Researcher: A glutamate in a loop near the target's N-terminus meets both CDR1 and CDR2 of our starting nanobody. The target is a globin domain-containing protein from the Closterium peracerosum-strigosum-littorale complex.

Target: MGSLGSSGAAEFILPSEQVQLIKDSFKAKIQADVPYHAMTLFINLFKIVPEAKGLISMTRDYTGPMRENKALQAHATTVLKKVVNIATNLDKEKQVEMYRTSLATLGGRHIGYGVKLKHAAKLRDAFVLTIANAMGDTWRGDVEAAWIAAYDAIEQMFVVGLVGLAAPK

Starting nanobody: QVQLVESGGGLVQPGGSLRLSCAASGFTIGRASMYWVRQAPGKGPEWLSHMSAGSGDTKYTDSVKGRFTISRDNAKNTLYLQMNSLKPDDTAVYYCVAIIRLGTLQVYWGQGTQVTVSS

The predicted pose of the binder on its target:
């Protein structure tokens, strides 16, 4: 355990009590309808960054109501589930080291899609808005801090790959 | 006005040593996640070493582990790469890269410094 290259991983590790706040609030406010909240995330993103519709093949030529876009719903659900799964394991050093690699790889793949650092910043805004709306009156203090800390760690690990700084093999 | 300036590159014989410096301005280097990256002619960029924001924990790619050492001097706001046992394959432009949250997440690259290892 001691020499697992825990260097670097410490930068992204969250206290267990923050992870527990995320787990509890997710179960209370989001778990019952993950697809709905995942679609809300992308709808919020498109309000903030309208050109993002053109970057995503599932929405580029779509003309119907966005909440009826089943292909986007499947993709969005996968994205939100991945974010939550990572967020709820950020207190585990071994897991964080794995996420550094997997998120950097994922970030690197998004270079080819035309995703830039500025888009990552706007996705953060869309995410915070989405979670805050889901939490309602419980979006305060320590819950807010926990979700933001988790997303910020995930974003930075992703951006490492997006800007060409993939984790070592 | 963030700036990263690398220095210390040059021509060296195989087996020799060099110490690269990366002077940072416009931010406190200890708050940034810092990287050394190199790019050899005709190759893509290669990540070499990382130093974590805050704690300063380090990580290395296998090809340089044991030969290269990353370090930081917070008082001088400077990152270093000590390179020992240099090989011709280490010939490249070496870049310092900072990732730091200043409101939003920011990424800064230096201009690079040339290292040439030739017999």
């Amino acid at each position: 355990m001691g020499s697992l290259g825990s260097s670097g991983a410490a930068e992204f590790i969250l206290p267990s009590e923050q992870v527990q706040l995320i787990k509890d609030s997710f179960k209370a406010k989001i778990q019952a309808d993950v697809p709905y909240h995942a679609m809300t995330l992308f709808i919020n993103l498109f309000k903030i960054v309208p050109e993002a519709k053109g970057l995503i093949s599932m929405t580029r030529d779509y003309t119907g109501p966005m909440r009826e876009n089943k292909a986007l719903q499947a993709h969005a659900t996968t994205v939100l589930k991945k974010v939550v799964n990572i967020a709820t394991n950020l207190d585990k050093e071994k897991q964080v080291e794995m996420y550094r690699t997997s998120l950097a790889t994922l970030g690197g793949r998004h270079i080819g899609y035309g995703v830039k650092l500025k888009h990552a910043a706007k996705l953060r805004d869309a995410f915070v808005l989405t979670i805050a709306n889901a939490m309602g009156d419980t979006w305060r203090g320590d819950v807010e801090a926990a979700w933001i800390a988790a997303y910020d760690a995930i974003e930075q690990m992703f951006v490492v790959g997006l800007v060409g700084l993939a984790a070592p093999k | 006005q963030v700036q990263l300036v690398e220095s210390g590159g040059g021509l060296v014989q195989p087996g020799g040593s060099l110490r690269l410096s990366c002077a940072a301005s416009g931010f406190t280097i200890g708050r940034a996640s810092m990287y050394w990256v190199r790019q050899a002619p005709g190759k893509g960029p290669e990540w070499l070493s990382h130093m974590s924001a805050g704690s300063g924990d380090t990580k290395y790619t296998d090809s340089v582990k044991g030969r290269f050492t990353i370090s930081r001097d917070n008082a001088k706001n400077t990152l270093y790469l000590q390179m020992n046992s240099l090989k011709p394959d280490d010939t490249a432009v070496y870049y310092c890269v900072a990732i730091i949250r200043l409101g939003t997440l920011q990424v800064y690259w230096g201009q690079g410094t040339q290292v040439t290892v030739s017999s």

Modeller: None of these binders has been made or tested; structures and outcomes alike are computed. Numbering is sequential along each chain, not an antibody scheme. That glutamate is target E11. The binder's CDR2 also reaches target R100, its CDR3 lies along the target helix carrying D152 to V163, and its framework meets target L165 and P168. Each trial edits the reference, meaning the best design so far.

Researcher: Do S33E in CDR1 and L105R in CDR3 leave binding increased, decreased or unchanged?

Modeller: Greatly decreased, in the prediction. Binder S33 hydrogen-bonds to target E11, and binder L105 rests against target E155, Q156 and V159. The variant has no reliable pose, so repulsion from E11 and lost hydrophobic packing are only inferences.

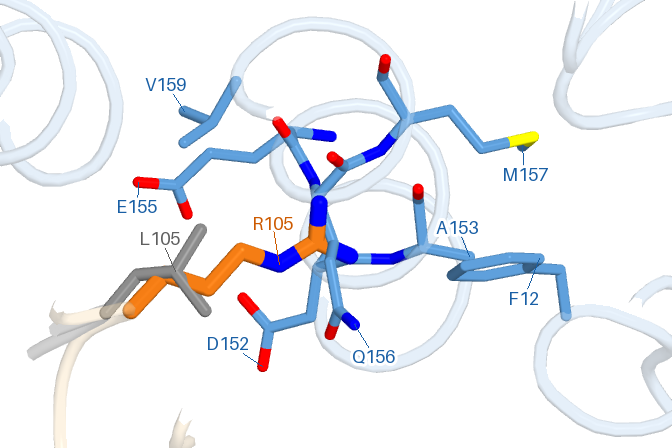
L105R is overlaid on the reference pose near target E155, Q156 and V159, with the old side chain gray, the new orange and target residues blue. Throughout, dashed lines are the polar contacts of just the one model drawn; the text counts only contacts that most of the models share.

Researcher: Following Y35F in CDR1 and V97T, L105I and V107L in CDR3, how does the binder compare?

Modeller: It is predicted to bind far worse, and cannot be placed confidently. In the reference, binder Y35 and, marginally, V97 touch target L165, while binder V107 meets target L117 and V163. Even conservative changes there and at binder L105 may spoil a close fit.

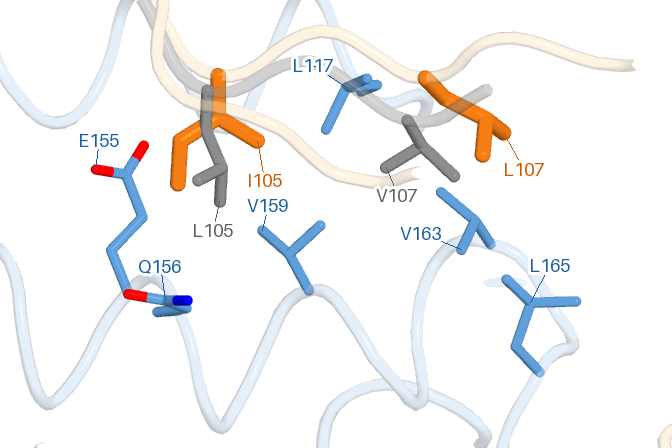
L105I and V107L are shown with target L117, V159 and V163.

Researcher: I only have budget for improvements. Does S33R with Y35K qualify?

Modeller: It doesn't; predicted binding drops sharply, and no dependable pose emerges. Arginine might seem to suit target E11, but it is much larger than serine, and lysine brings charge to where the tyrosine covers hydrophobic target L165. Either could be responsible.

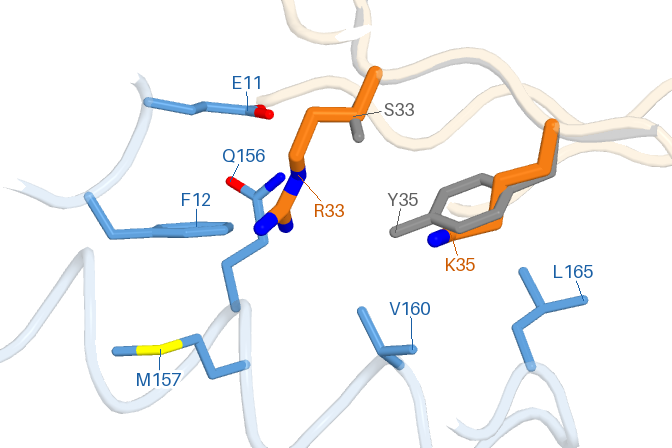
S33R and Y35K are overlaid on the reference pose near target E11, V160 and L165.

Researcher: With S33G, Y35W, A53S and R101G, would you call the binder stronger or weaker?

Modeller: Much weaker, as modelled, with its placement uncertain. Glycine cannot replace binder R101's salt bridges to target D152 and E155, a plausible cost. But the other edits alter residues touching target E11 and L165, so the blame cannot be assigned.

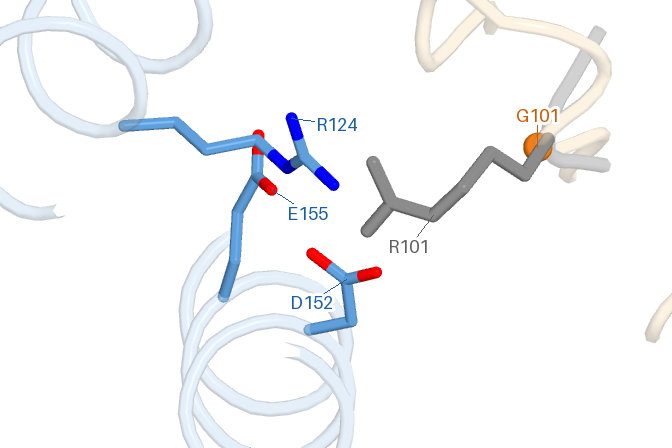
R101G is overlaid on the reference pose beside target R124, D152 and E155.

Researcher: Explain what S33D does together with S52E, D57E and T58L in CDR2.

Modeller: The set severely impairs predicted binding. Binder D33 hydrogen-bonds to target Q156 and binder E52 forms a salt bridge with target R100, but both put negative charge beside target E11, which may outweigh those gains. Binder E57 only grazes the target, L58 makes no lasting contact, and T104 loses its packing against target A121.

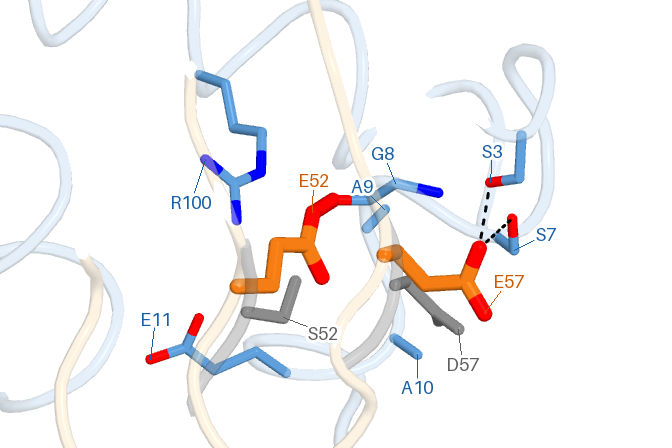
S52E and D57E are shown with target S7, E11 and R100.

Researcher: Would the S33K, A53N, I99Y and L105Y variant be a stronger or weaker candidate?

Modeller: Far weaker, the prediction suggests, with no trustworthy pose. Binder I99 sits against target Q156 and V160, on the helix that binder L105 also touches. Tyrosines may be too bulky there, as may the larger residues facing target E11.

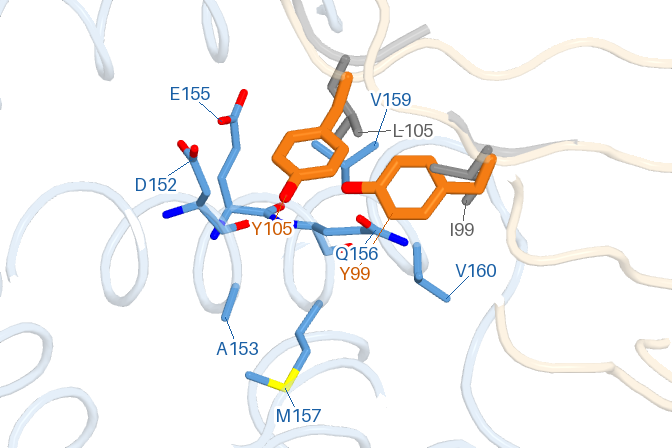
L105Y and I99Y are overlaid on the reference pose against target Q156, V159 and V160.

Researcher: How would you classify the effect of S52D and G54K in CDR2?

Modeller: Predicted binding is increased, and this variant replaces the starting design as the reference. Binder D52 still lies against target E11, despite their like charges, and gains a salt bridge to target R100, which loses its hydrogen bond to binder H50. The bridge may explain the gain, though binder K54, with no stable contact, is not tested separately.

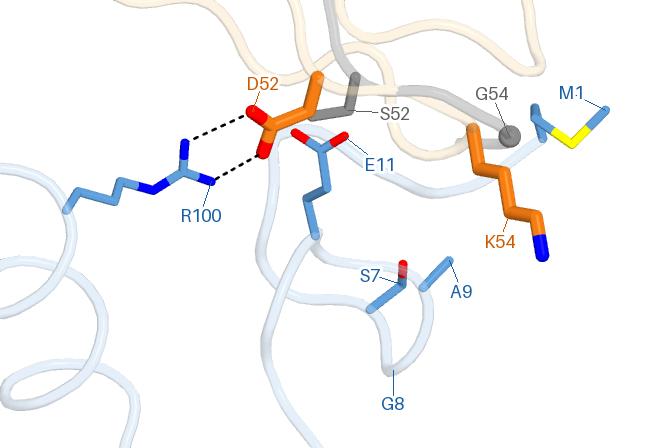
S52D and G54K are shown with target E11 and R100.

Researcher: After Y35Q and S55L, how does binding compare with that reference?

Modeller: It is computed to be far worse, and the pose is unresolved. Binder Y35 contacts target V160 and L165 in the reference, while binder S55 skims the target's N-terminal loop. Polar glutamine may cover that hydrophobic patch less well than an aromatic ring.

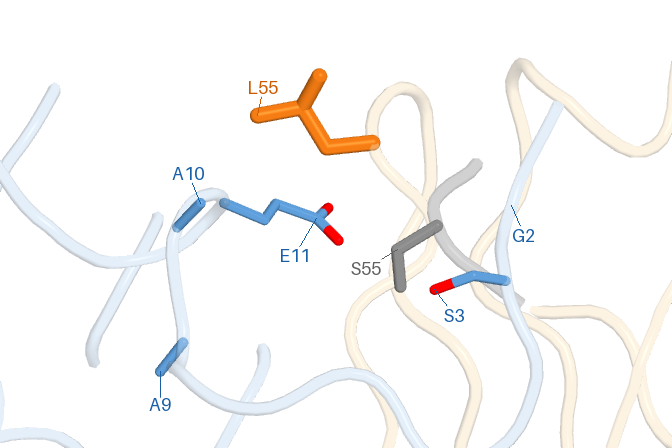
S55L is shown with target S3, A9, A10 and E11.

Researcher: Does the combination of S33K, D52Y, D57L and V107M earn a place in my budget?

Modeller: No; expected binding falls steeply. Tyrosine cannot keep binder D52's salt bridge to target R100, and the edits at binder 33 and 107 may disturb contacts with target E11, L117 and V163. Without a credible pose, that remains conjecture.

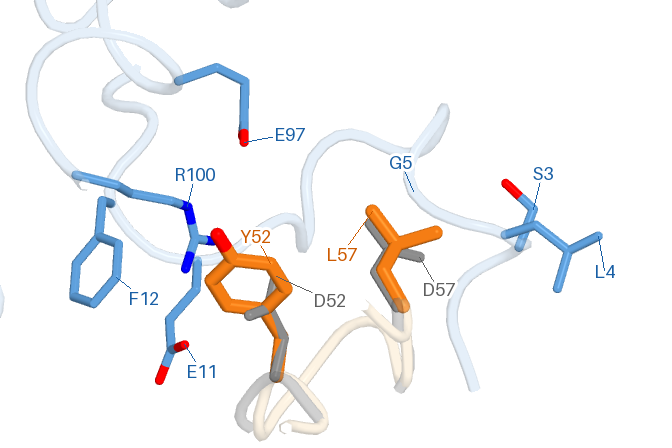
D52Y and D57L are overlaid on the reference pose near target S3, E11 and R100.

Researcher: If S55R in CDR2 and G103R in CDR3 were made, would the result be stronger or weaker?

Modeller: Weaker, by prediction. Binder R55 settles against target A10, while binder R103, like the glycine, finds no consistent partner. Binder H50 gains hydrogen bonds to target E11 and R100, but binder D52 loses its salt bridge, perhaps the costlier change.

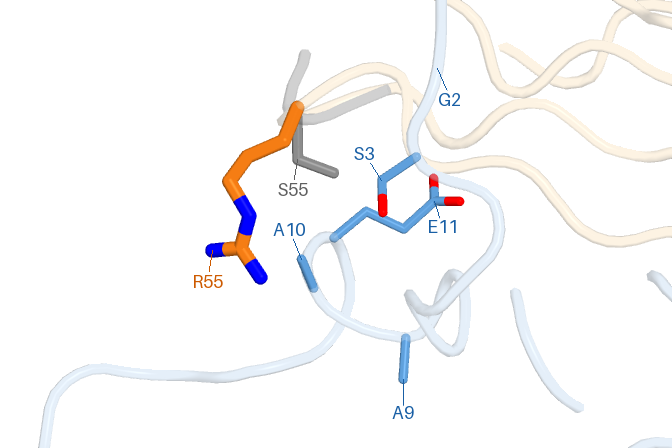
S55R is shown with target A9, A10 and E11.

Researcher: What do S33A, Y35I, S55K and D57G do to binding?

Modeller: They impair it heavily in the model, leaving no convincing pose. Alanine lacks the hydroxyl that bonds to target E11, and isoleucine lacks the ring that meets target V160 and L165. Binder S55 and D57 have only light contacts to lose, though their edits could also matter.

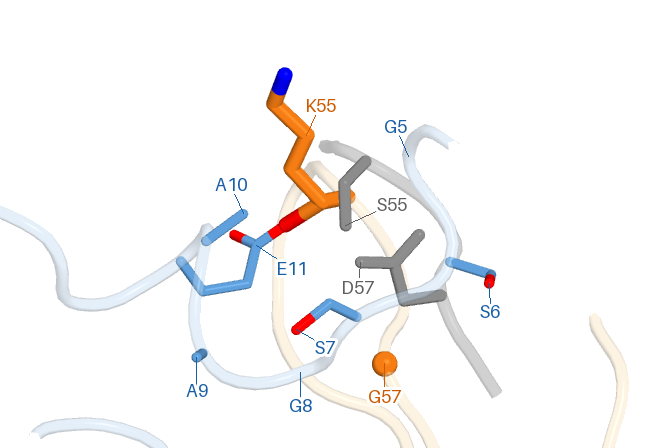
S55K and D57G are shown with the target loop from G5 to E11.

Researcher: Would D52R, S55Y, I99Q and R101H make a stronger or weaker candidate?

Modeller: Much weaker, it seems from the prediction, which cannot settle on a pose. Arginine at binder 52 would face target R100 with like charge. Histidine, shorter and mostly neutral, probably cannot keep binder R101's salt bridges, and glutamine makes a hydrophobic contact polar.

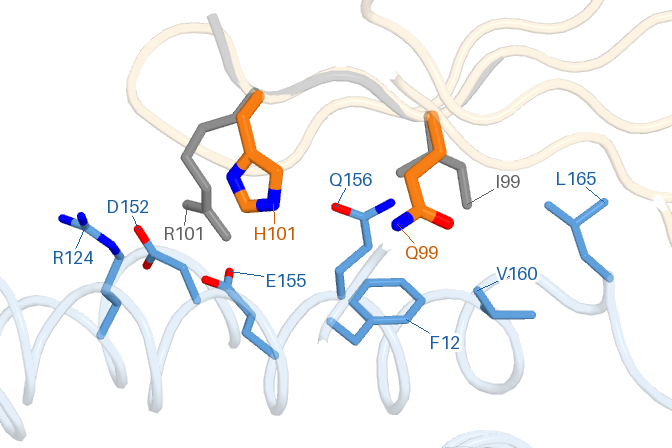
R101H and I99Q are overlaid on the reference pose near target D152, E155 and V160.

Researcher: Classify the effect of D57S with V97F.

Modeller: Predicted binding is decreased. Binder S57 gives up the aspartate's faint contacts. Binder F97 reaches target V163 as well as L165, but binder Y35 loses target V160, binder I99 loses target L165, and binder A53 loses its backbone hydrogen bond to target E11. The larger ring may displace its neighbours.

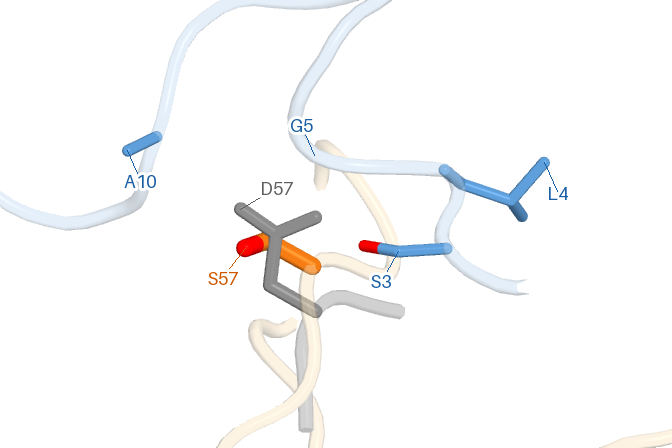
D57S is shown with target S3, L4, G5 and A10.

Researcher: Following D52S and I99L, how does the binder compare with the reference?

Modeller: It is predicted to bind better, so both edits carry forward. Binder S52 loses the salt bridge, and binder L99 keeps target Q156 but leaves V160 and L165. The pose shifts: binder W47 gains a hydrogen bond to target L165's backbone, and binder K59 trades its salt bridge with target E97 for packing against A167. The local losses don't explain the gain; the new seating might.

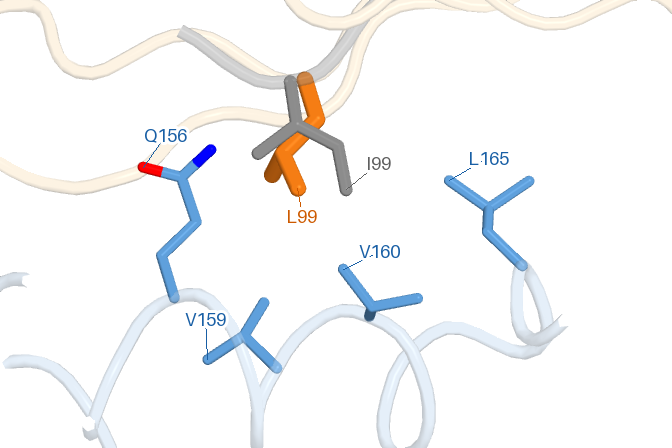
I99L is shown with target Q156, V160 and L165.

Researcher: Do S52D, D57W, T104E and Q106N together qualify for the budget?

Modeller: They do; predicted binding goes up, making this the reference. Binder D52 restores the bridge to target R100. Where binder D57 meets target G8, tryptophan spreads across target S6, S7, G8 and R100 and hydrogen-bonds to S6's backbone. In CDR3, E104 still touches target A121 and N106 still brushes target L117. The CDR2 pair seems the likelier cause, but no edit is isolated.

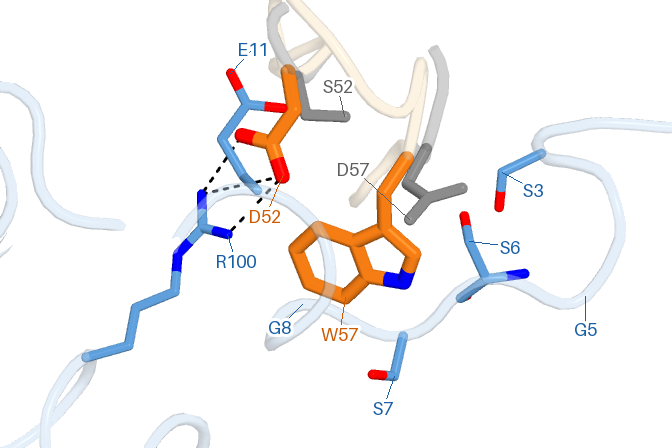
D57W and S52D are shown with target S6, S7, G8, E11 and R100.

Researcher: With G56E in CDR2 and L105P in CDR3, is the binder stronger or weaker?

Modeller: Far weaker, as computed, so the reference stands. Binder P105 touches target L117 in place of E155, Q156 and V159. Binder E56 barely reaches target L4, while binder K54 and S55 lose backbone hydrogen bonds to target E11. Removing a flexible glycine and adding a rigid proline may distort both loops.

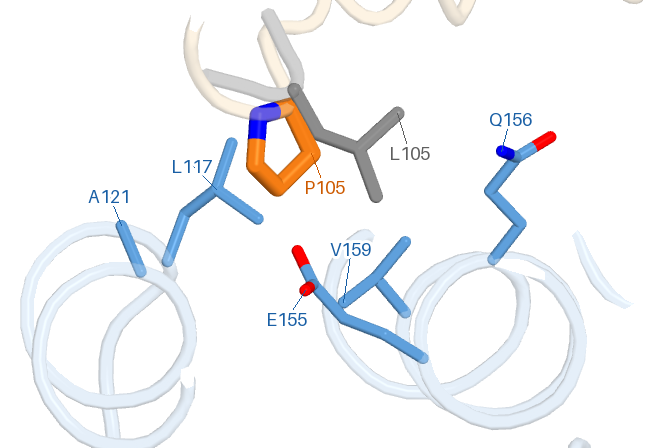
L105P is shown with target L117, E155, Q156 and V159.

Researcher: Which design is best overall?

Modeller: The one carrying S52D, G54K, D57W, I99L, T104E and Q106N. It has a confidently modelled interface and is predicted to bind far better than the start.

Final nanobody: QVQLVESGGGLVQPGGSLRLSCAASGFTIGRASMYWVRQAPGKGPEWLSHMDAKSGWTKYTDSVKGRFTISRDNAKNTLYLQMNSLKPDDTAVYYCVALIRLGELNVYWGQGTQVTVSS

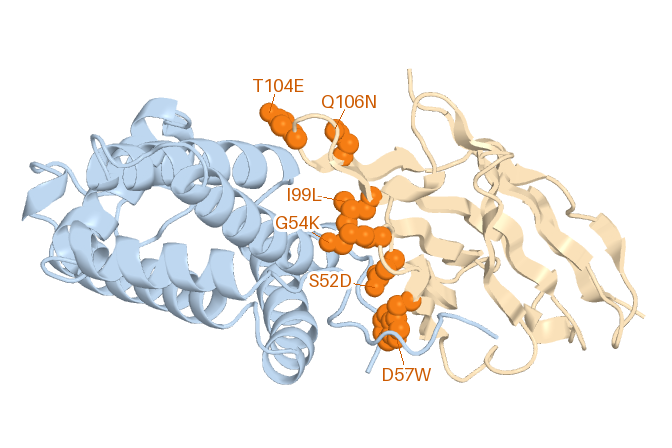
The whole final complex shows the target pale blue, the binder pale orange and side chains that differ from the start as orange spheres.

Researcher: What does this target want from a binder?

Modeller: The predictions favor a CDR2 that holds target E11 through hydrogen bonds from binder 53 to 55, with a broad aromatic at 57 against the target's N-terminal loop. A short acid at binder 52 pairs with target R100, although serine also appears in an improved design. In CDR3, they favor aliphatic residues at 99, 105 and 107 along the target helix, and arginine at 101 facing target D152 and E155. Binder Y35, W47 and V97 supply hydrophobic cover for target L165.

They disfavor crowding target E11 with acids at both binder 33 and 52. Every variant replacing binder S33, Y35, R101, L105 or V107 is predicted to bind far worse, so those are best kept, though each is edited only alongside other positions and its individual importance remains an inference.